A nanobody and its variants at the surface of a GIY-YIG nuclease family protein

The starting design is a nanobody that rests all three of its binding loops, CDR1 to CDR3, against a largely helical surface of its target, a GIY-YIG nuclease family protein. All structures and binding effects here are model predictions, and experiments might show otherwise.

Target sequence: MNWYLYLLECRGGSLYTGITTDVERRYAMHAAGKGARYTRLHPPERIALVVAFDSKSDALKAEYAIKRFSPAEKRRWIAEAGGAAGQPLTAQEDGHR

Starting design: QVQLQESGGGLVQPGGSLRLSCAASGFTSDLYTLSWVRQAPGEGREWVSSIMWRGGLTFYAKSVKGRFTIARDNVKNTLYLLMDSLKSDDTAVYYCAKVWVPGNRQLESWGQGTQVTVSS

Folding the sequences together gives this model.
Amino acid sequence: MNWYLYLLECRGGSLYTGITTDVERRYAMHAAGKGARYTRLHPPERIALVVAFDSKSDALKAEYAIKRFSPAEKRRWIAEAGGAAGQPLTAQEDGHR
Amino acid sequence: QVQLQESGGGLVQPGGSLRLSCAASGFTSDLYTLSWVRQAPGEGREWVSSIMWRGGLTFYAKSVKGRFTIARDNVKNTLYLLMDSLKSDDTAVYYCAKVWVPGNRQLESWGQGTQVTVSS
Repeated sequence: MNWYLYLLECRGGSLYTGITTDVERRYAMHAAGKGARYTRLHPPERIALVVAFDSKSDALKAEYAIKRFSPAEKRRWIAEAGGAAGQPLTAQEDGHR
Repeated sequence: QVQLQESGGGLVQPGGSLRLSCAASGFTSDLYTLSWVRQAPGEGREWVSSIMWRGGLTFYAKSVKGRFTIARDNVKNTLYLLMDSLKSDDTAVYYCAKVWVPGNRQLESWGQGTQVTVSS
């Protein structure tokens, strides 16, 4: 079972960091105001980054490290990691929506 | 700008040990991750281990966990891979690479590599 670190861009330009086994389900909870106190006050507008890990332990370690980044550091990390974290598999357009 | 130089490879017997070094320079922050990746002849690149430079958190591929140790020296700005209990399957060119995400095989920058040969 894969664990994912995810970052959400929230209303007002802030970022929320979490881990989950199901990013879409967790995002829906945040969007509905049922995910976290912070995202109820600052609703999420998009998923900015998703990173897969082989274990919960690794995802938790990464979450701990990323939560200590400043907002500017998180944005720099998202920008650089987004180009790499999506790991270019044989490119296929995703049929979601 | 970012420069990475690997060293310390060589020929060893099965069960032997080696320490690889990677001299790193040209970084503008400590938000990066350094990784060891390896490539055997005729094979794709295999991720081995990563360390997030800020905080020193380490990550290992299942194939090397318990045998290899990734370490850093912040004063010398040097990355190490301590390899114990080497097997013939560990024979490869080892690269030190900059990535932004632990475990990512998509390298941003990498060195020229150092050869590790494990032969009986």

Residues are numbered sequentially along each chain, without an antibody scheme. In CDR1, Leu31 lies against target Phe69 and Glu73. In CDR2, Arg54 forms a salt bridge with the same glutamate, Met52 touches target Ala65, and Leu57, Thr58 and Phe59 gather around target Lys61. In CDR3, Trp100 meets target Trp77, Glu80 and Ala81, with a backbone hydrogen bond to Trp77, while Val101 touches target Val51 and Trp77, and Gln106 rests on target Ala84. This is the first working design, and any mutant that improves on the working design takes its place.

If Asn104Tyr + Gln106Val is built into the binder, the target is predicted to find it a looser partner. Binder Asn104 only grazes target Ala84, Ala85 and Gln87, close to where Gln106 sits. Both replacements exchange an amide for a more hydrophobic group, but the mutant cannot be placed reliably, so its contacts offer no explanation.

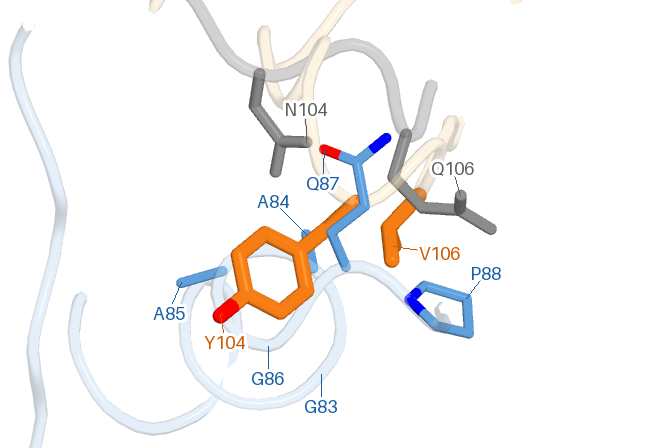
Asn104Tyr + Gln106Val is laid onto the working design's pose near target Ala84 and Gln87, with old side chains gray, new ones orange and target residues blue. In every panel, a dashed line is a polar contact in that particular model; the text goes by what most predictions agree on, which may be fewer bonds.

The Trp100Tyr + Gln106Ile mutant is expected to lose affinity. It shrinks the ring that meets target Trp77 and substitutes a branched hydrocarbon for the amide beside target Ala84. Its pose is uncertain, and either replacement could be responsible.

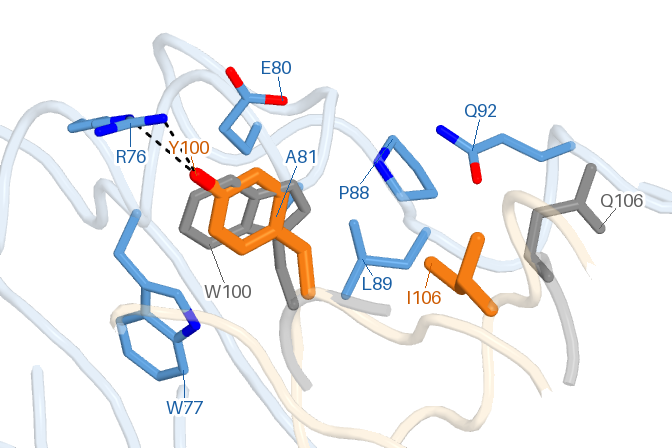
Trp100Tyr + Gln106Ile is shown with target Trp77, Glu80 and Ala81.

Leu31Asn + Arg54Ser leaves the binder's modelled hold far looser. No dependable pose emerges. Asparagine is probably a poor substitute for leucine against the ring of target Phe69, and serine has neither the reach nor the charge for a salt bridge to target Glu73.

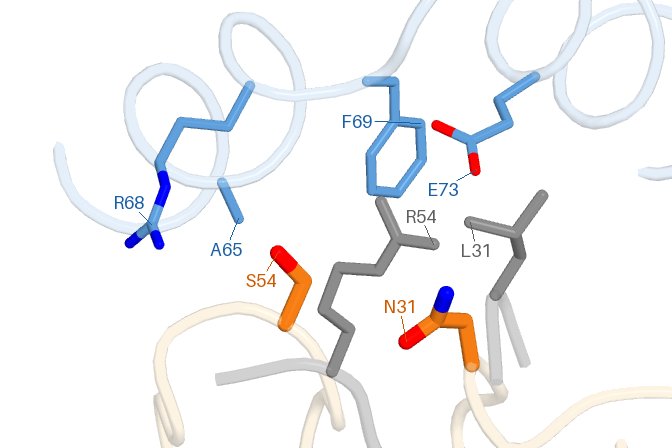
Leu31Asn + Arg54Ser is laid onto the working design's pose beside target Phe69 and Glu73.

The Gln106Leu mutant is predicted to show weaker binding than the working design. Leucine roughly keeps the size of the glutamine on target Ala84 but cannot hydrogen bond through its side chain. Although the mutant's placement is unclear, the result suggests that this position prefers a polar group, consistent with the earlier valine and isoleucine mutants.

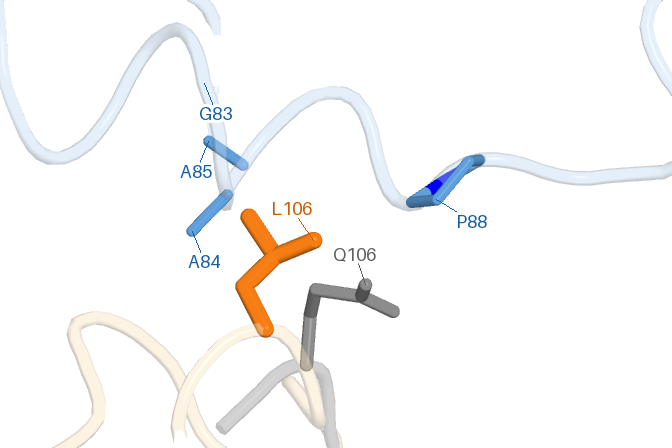
Gln106Leu is laid onto the working design's pose beside target Ala84 and Ala85.

Calculations indicate that Leu57Val strongly favors complex formation. Valine keeps leucine's contact with target Lys61, while binder Met52 now reaches target Ile66 and binder Arg54 settles against target Phe69. The shorter side chain may let CDR2 seat more snugly than leucine does. This mutant becomes the working design.

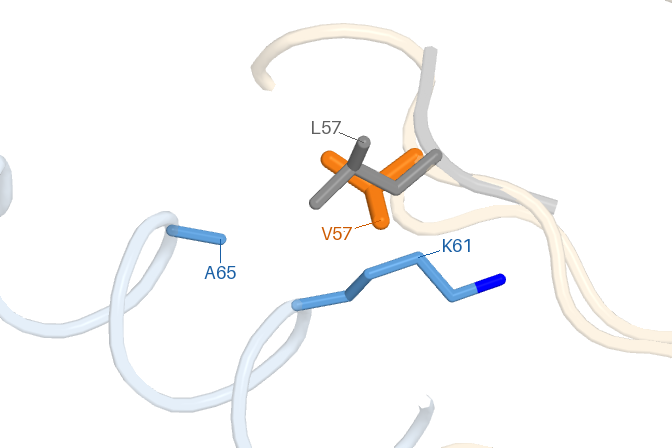
Leu57Val is shown with target Lys61 and Ala65.

Against the working design, Val57Tyr + Gln106Asn is predicted to make a better binder. The tyrosine extends the contact from target Lys61 to Tyr64 and Ala65. Binder Gln106 has no steady contact by this stage, and asparagine just brushes target Leu89. The pose shifts, and binder Met52 leaves target Ile66. Broader aromatic packing may explain the gain, though neither replacement is tested alone. Both are carried forward.

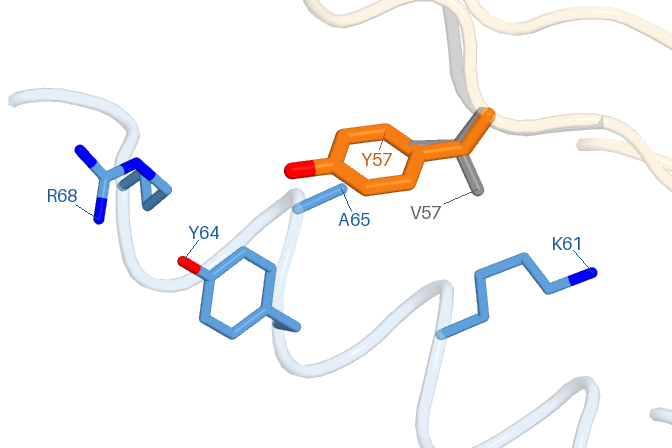
Val57Tyr is shown with target Lys61, Tyr64 and Ala65.

With Met52Ile + Trp100Tyr built in, the target is expected to find the binder a far looser partner. Isoleucine, branched where methionine is long and flexible, scarcely reaches target Ala65. In the shifted pose, tyrosine keeps the backbone hydrogen bond to target Trp77 but no longer packs against that residue. Thinner packing in either loop could account for the loss.

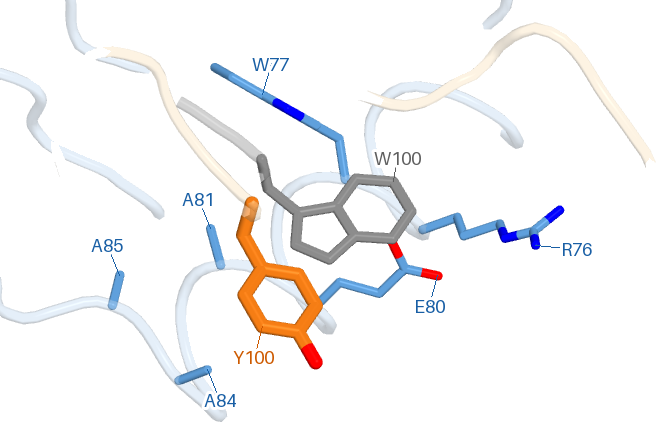
Trp100Tyr is shown with target Trp77, Glu80 and Ala81.

The Tyr57Val + Val101Ser mutant is computed to lose affinity. Binder residue 57 gives up target Tyr64 and Ala65, and the small, polar serine loses valine's contacts with target Val51 and Ala81. As the binder moves, its Arg54 also leaves target Phe69. Since valine has already served well at position 57, serine is the likelier cause.

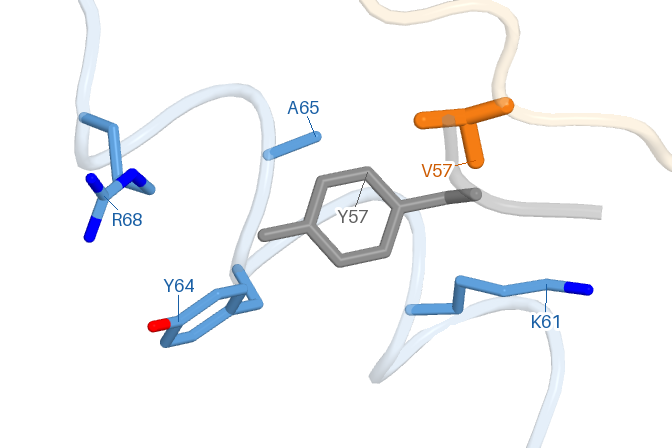
Tyr57Val is shown with target Lys61, Tyr64 and Ala65.

Val101Thr + Pro102Glu leaves the predicted hold on the target far looser. Threonine would bring a hydroxyl to the nonpolar target Val51 and Ala81, while glutamate replaces a loop-stiffening proline near target Phe53 with a flexible, charged side chain. Either could be costly, but there is no trustworthy pose to inspect.

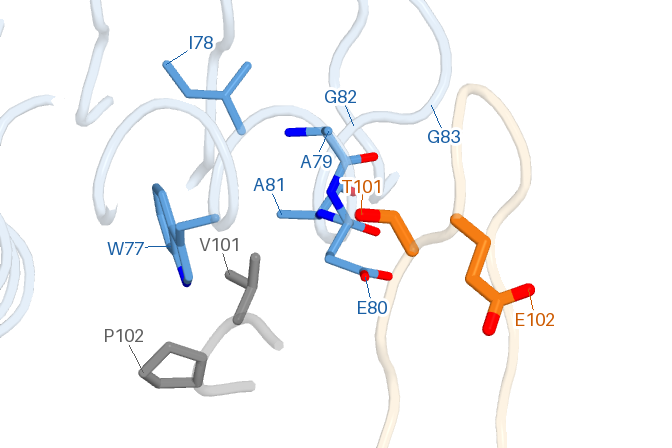
Val101Thr + Pro102Glu is laid onto the working design's pose near target Trp77, Glu80 and Ala81.

The Leu31Lys + Glu108Tyr mutant is expected to bind far more weakly than the working design. Binder Glu108 lies near the like charge of target Glu80, so removing it could ease repulsion. Any such relief may be outweighed by the tyrosine's bulk or by putting a charge where leucine meets target Phe69. The new contacts remain uncertain.

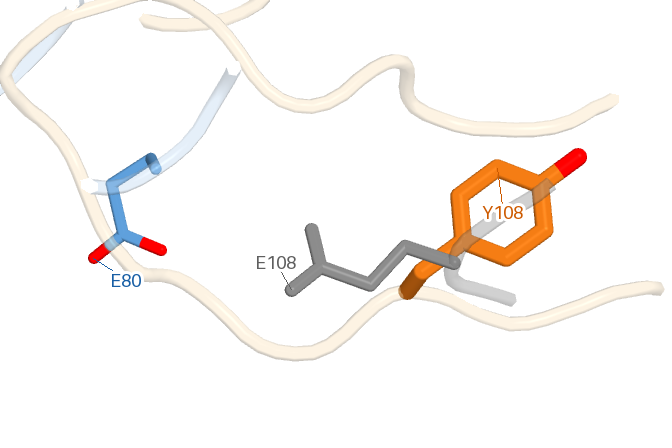
Glu108Tyr is laid onto the working design's pose beside target Glu80.

Calculations indicate that Val101Gly disfavors complex formation. Lacking a side chain, glycine loses target Val51 and Ala81 and only skims target Ala52. The binder shifts, and its Trp100 loses the hydrogen bond to target Trp77. New contacts, including a salt bridge from binder Lys98 to target Glu80, apparently do not repay the lost hydrophobic packing.

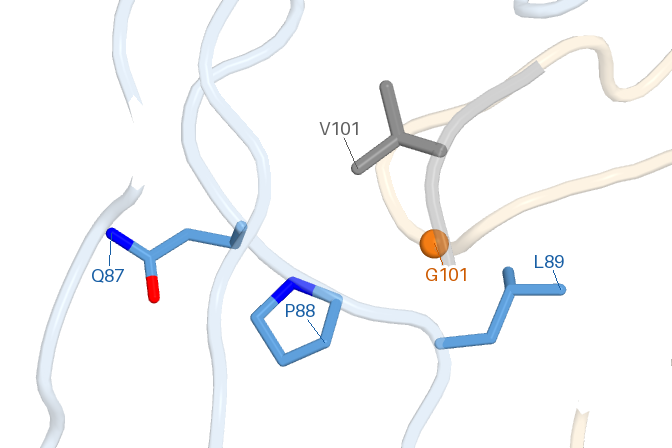
Val101Gly is shown near target Gln87, Pro88 and Leu89, with the working design laid onto the mutant's pose.

Against the working design, Gly55Ala + Tyr57Val is predicted to give a better binder. Where glycine makes no steady contact, alanine meets target Tyr64 and Ala65, the very residues the tyrosine releases, and valine stays on target Lys61. In the adjusted pose, binder Met52 gains target Ala62 and Ile66, and binder Arg54 hydrogen bonds to the backbone of target Arg68. Two compact side chains seem to fit this helix better than one large ring. The pair is carried forward.

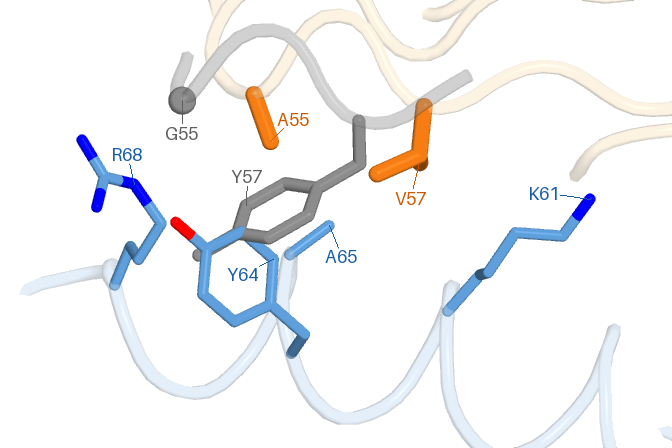
Gly55Ala + Tyr57Val is shown with target Lys61, Tyr64, Ala65 and Arg68.

If Leu31Tyr + Gly103Thr is introduced, the target is predicted to find a far looser partner. Binder Leu31 now fits among target Phe69, Glu73 and Arg76, where tyrosine may be too large. Binder Gly103 hardly touches target Leu89, but may allow a loop shape that threonine resists. Without a reliable pose, both explanations are tentative.

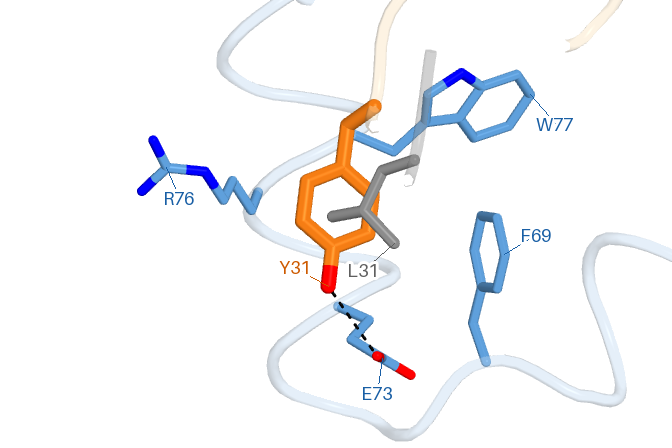
Leu31Tyr is shown with target Phe69, Glu73 and Arg76.

The Trp100Tyr mutant is expected to lose a great deal of affinity. Tyrosine still lies against target Trp77, Glu80 and Ala81, but the backbone hydrogen bond disappears and the pose shifts. Binder Arg54 loses target Arg68 and Phe69, and binder Ala55 loses target Tyr64. Tested alone, this replacement suggests that tryptophan's larger ring helps position the whole binder.

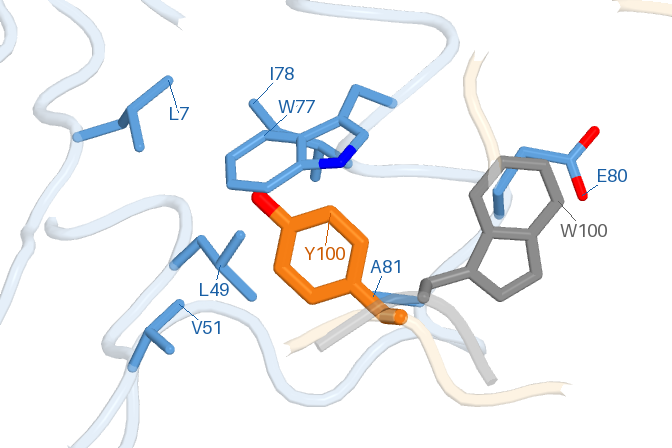
Trp100Tyr is shown with target Val51, Trp77, Glu80 and Ala81.

Leu31His + Arg54Phe leaves the computed hold far looser. The mutant has no well-defined placement. Phenylalanine cannot reproduce arginine's salt bridge to target Glu73 or its hydrogen bond to target Arg68, and histidine offers target Phe69 a more polar surface than leucine does. Both changes may contribute.

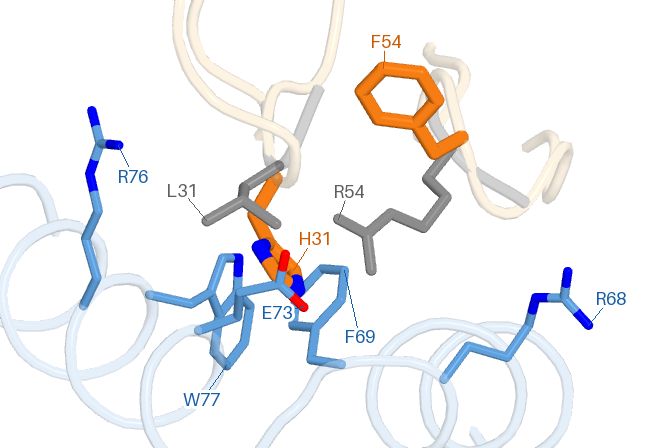
Leu31His + Arg54Phe is laid onto the working design's pose near target Arg68, Phe69 and Glu73.

The Trp100Arg mutant is predicted to show far weaker binding than the working design. Of tryptophan's partners, arginine retains only target Ala81, despite the opposite charge on target Glu80. The pose shifts, and although binder Lys98 pairs with that glutamate, binder Arg54 again loses target Arg68 and Phe69. A flexible cation appears unable to stand in for the broad indole ring.

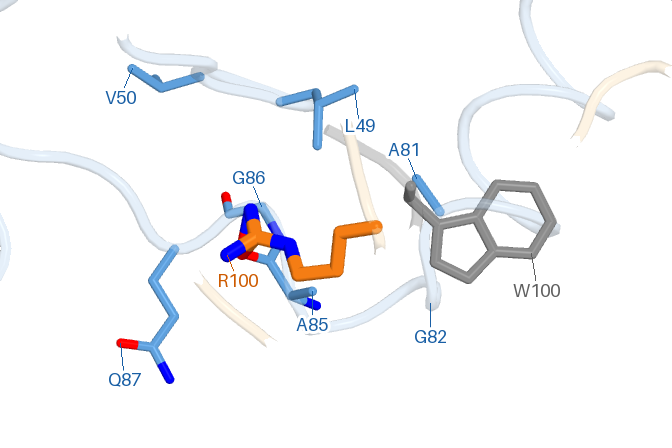
Trp100Arg is shown near target Leu49, Val50 and Ala81, with the working design laid onto the mutant's pose.

The best design of the series differs from the start by Gly55Ala + Leu57Val + Gln106Asn. It is predicted to bind far better, and its interface is modelled with confidence.

Final design: QVQLQESGGGLVQPGGSLRLSCAASGFTSDLYTLSWVRQAPGEGREWVSSIMWRAGVTFYAKSVKGRFTIARDNVKNTLYLLMDSLKSDDTAVYYCAKVWVPGNRNLESWGQGTQVTVSS

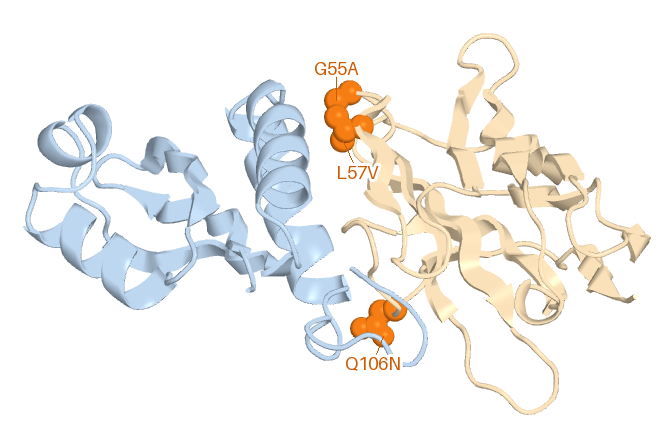
The final complex is shown with the target pale blue, the binder pale orange and the side chains that differ from the start as orange spheres.

The predictions favor a binder that holds this target with closely fitted hydrophobic groups and a few polar links. In CDR3, they favor tryptophan at position 100 against target Trp77, Glu80 and Ala81, and a nonpolar valine at 101 against target Val51 and Ala81. Position 106 seems to suit an amide, and the final asparagine hydrogen bonds to the backbone of target Ala84. Around target Phe69 and Glu73, the predictions favor keeping binder Leu31 for packing and Arg54 for its salt bridge, though neither is replaced alone.

Along the target helix from Lys61 to Ile66, the preferred arrangement has alanine at binder position 55 and valine at 57, beside the flexible Met52, while binder Thr58 and Phe59 maintain their contacts with target Lys61. The clearest things to avoid in the binder are tyrosine or arginine at 100, glycine at 101 and leucine at 106. Paired replacements also caution against polar groups at 101, polar or aromatic groups at 31, and loss of the positive charge at 54.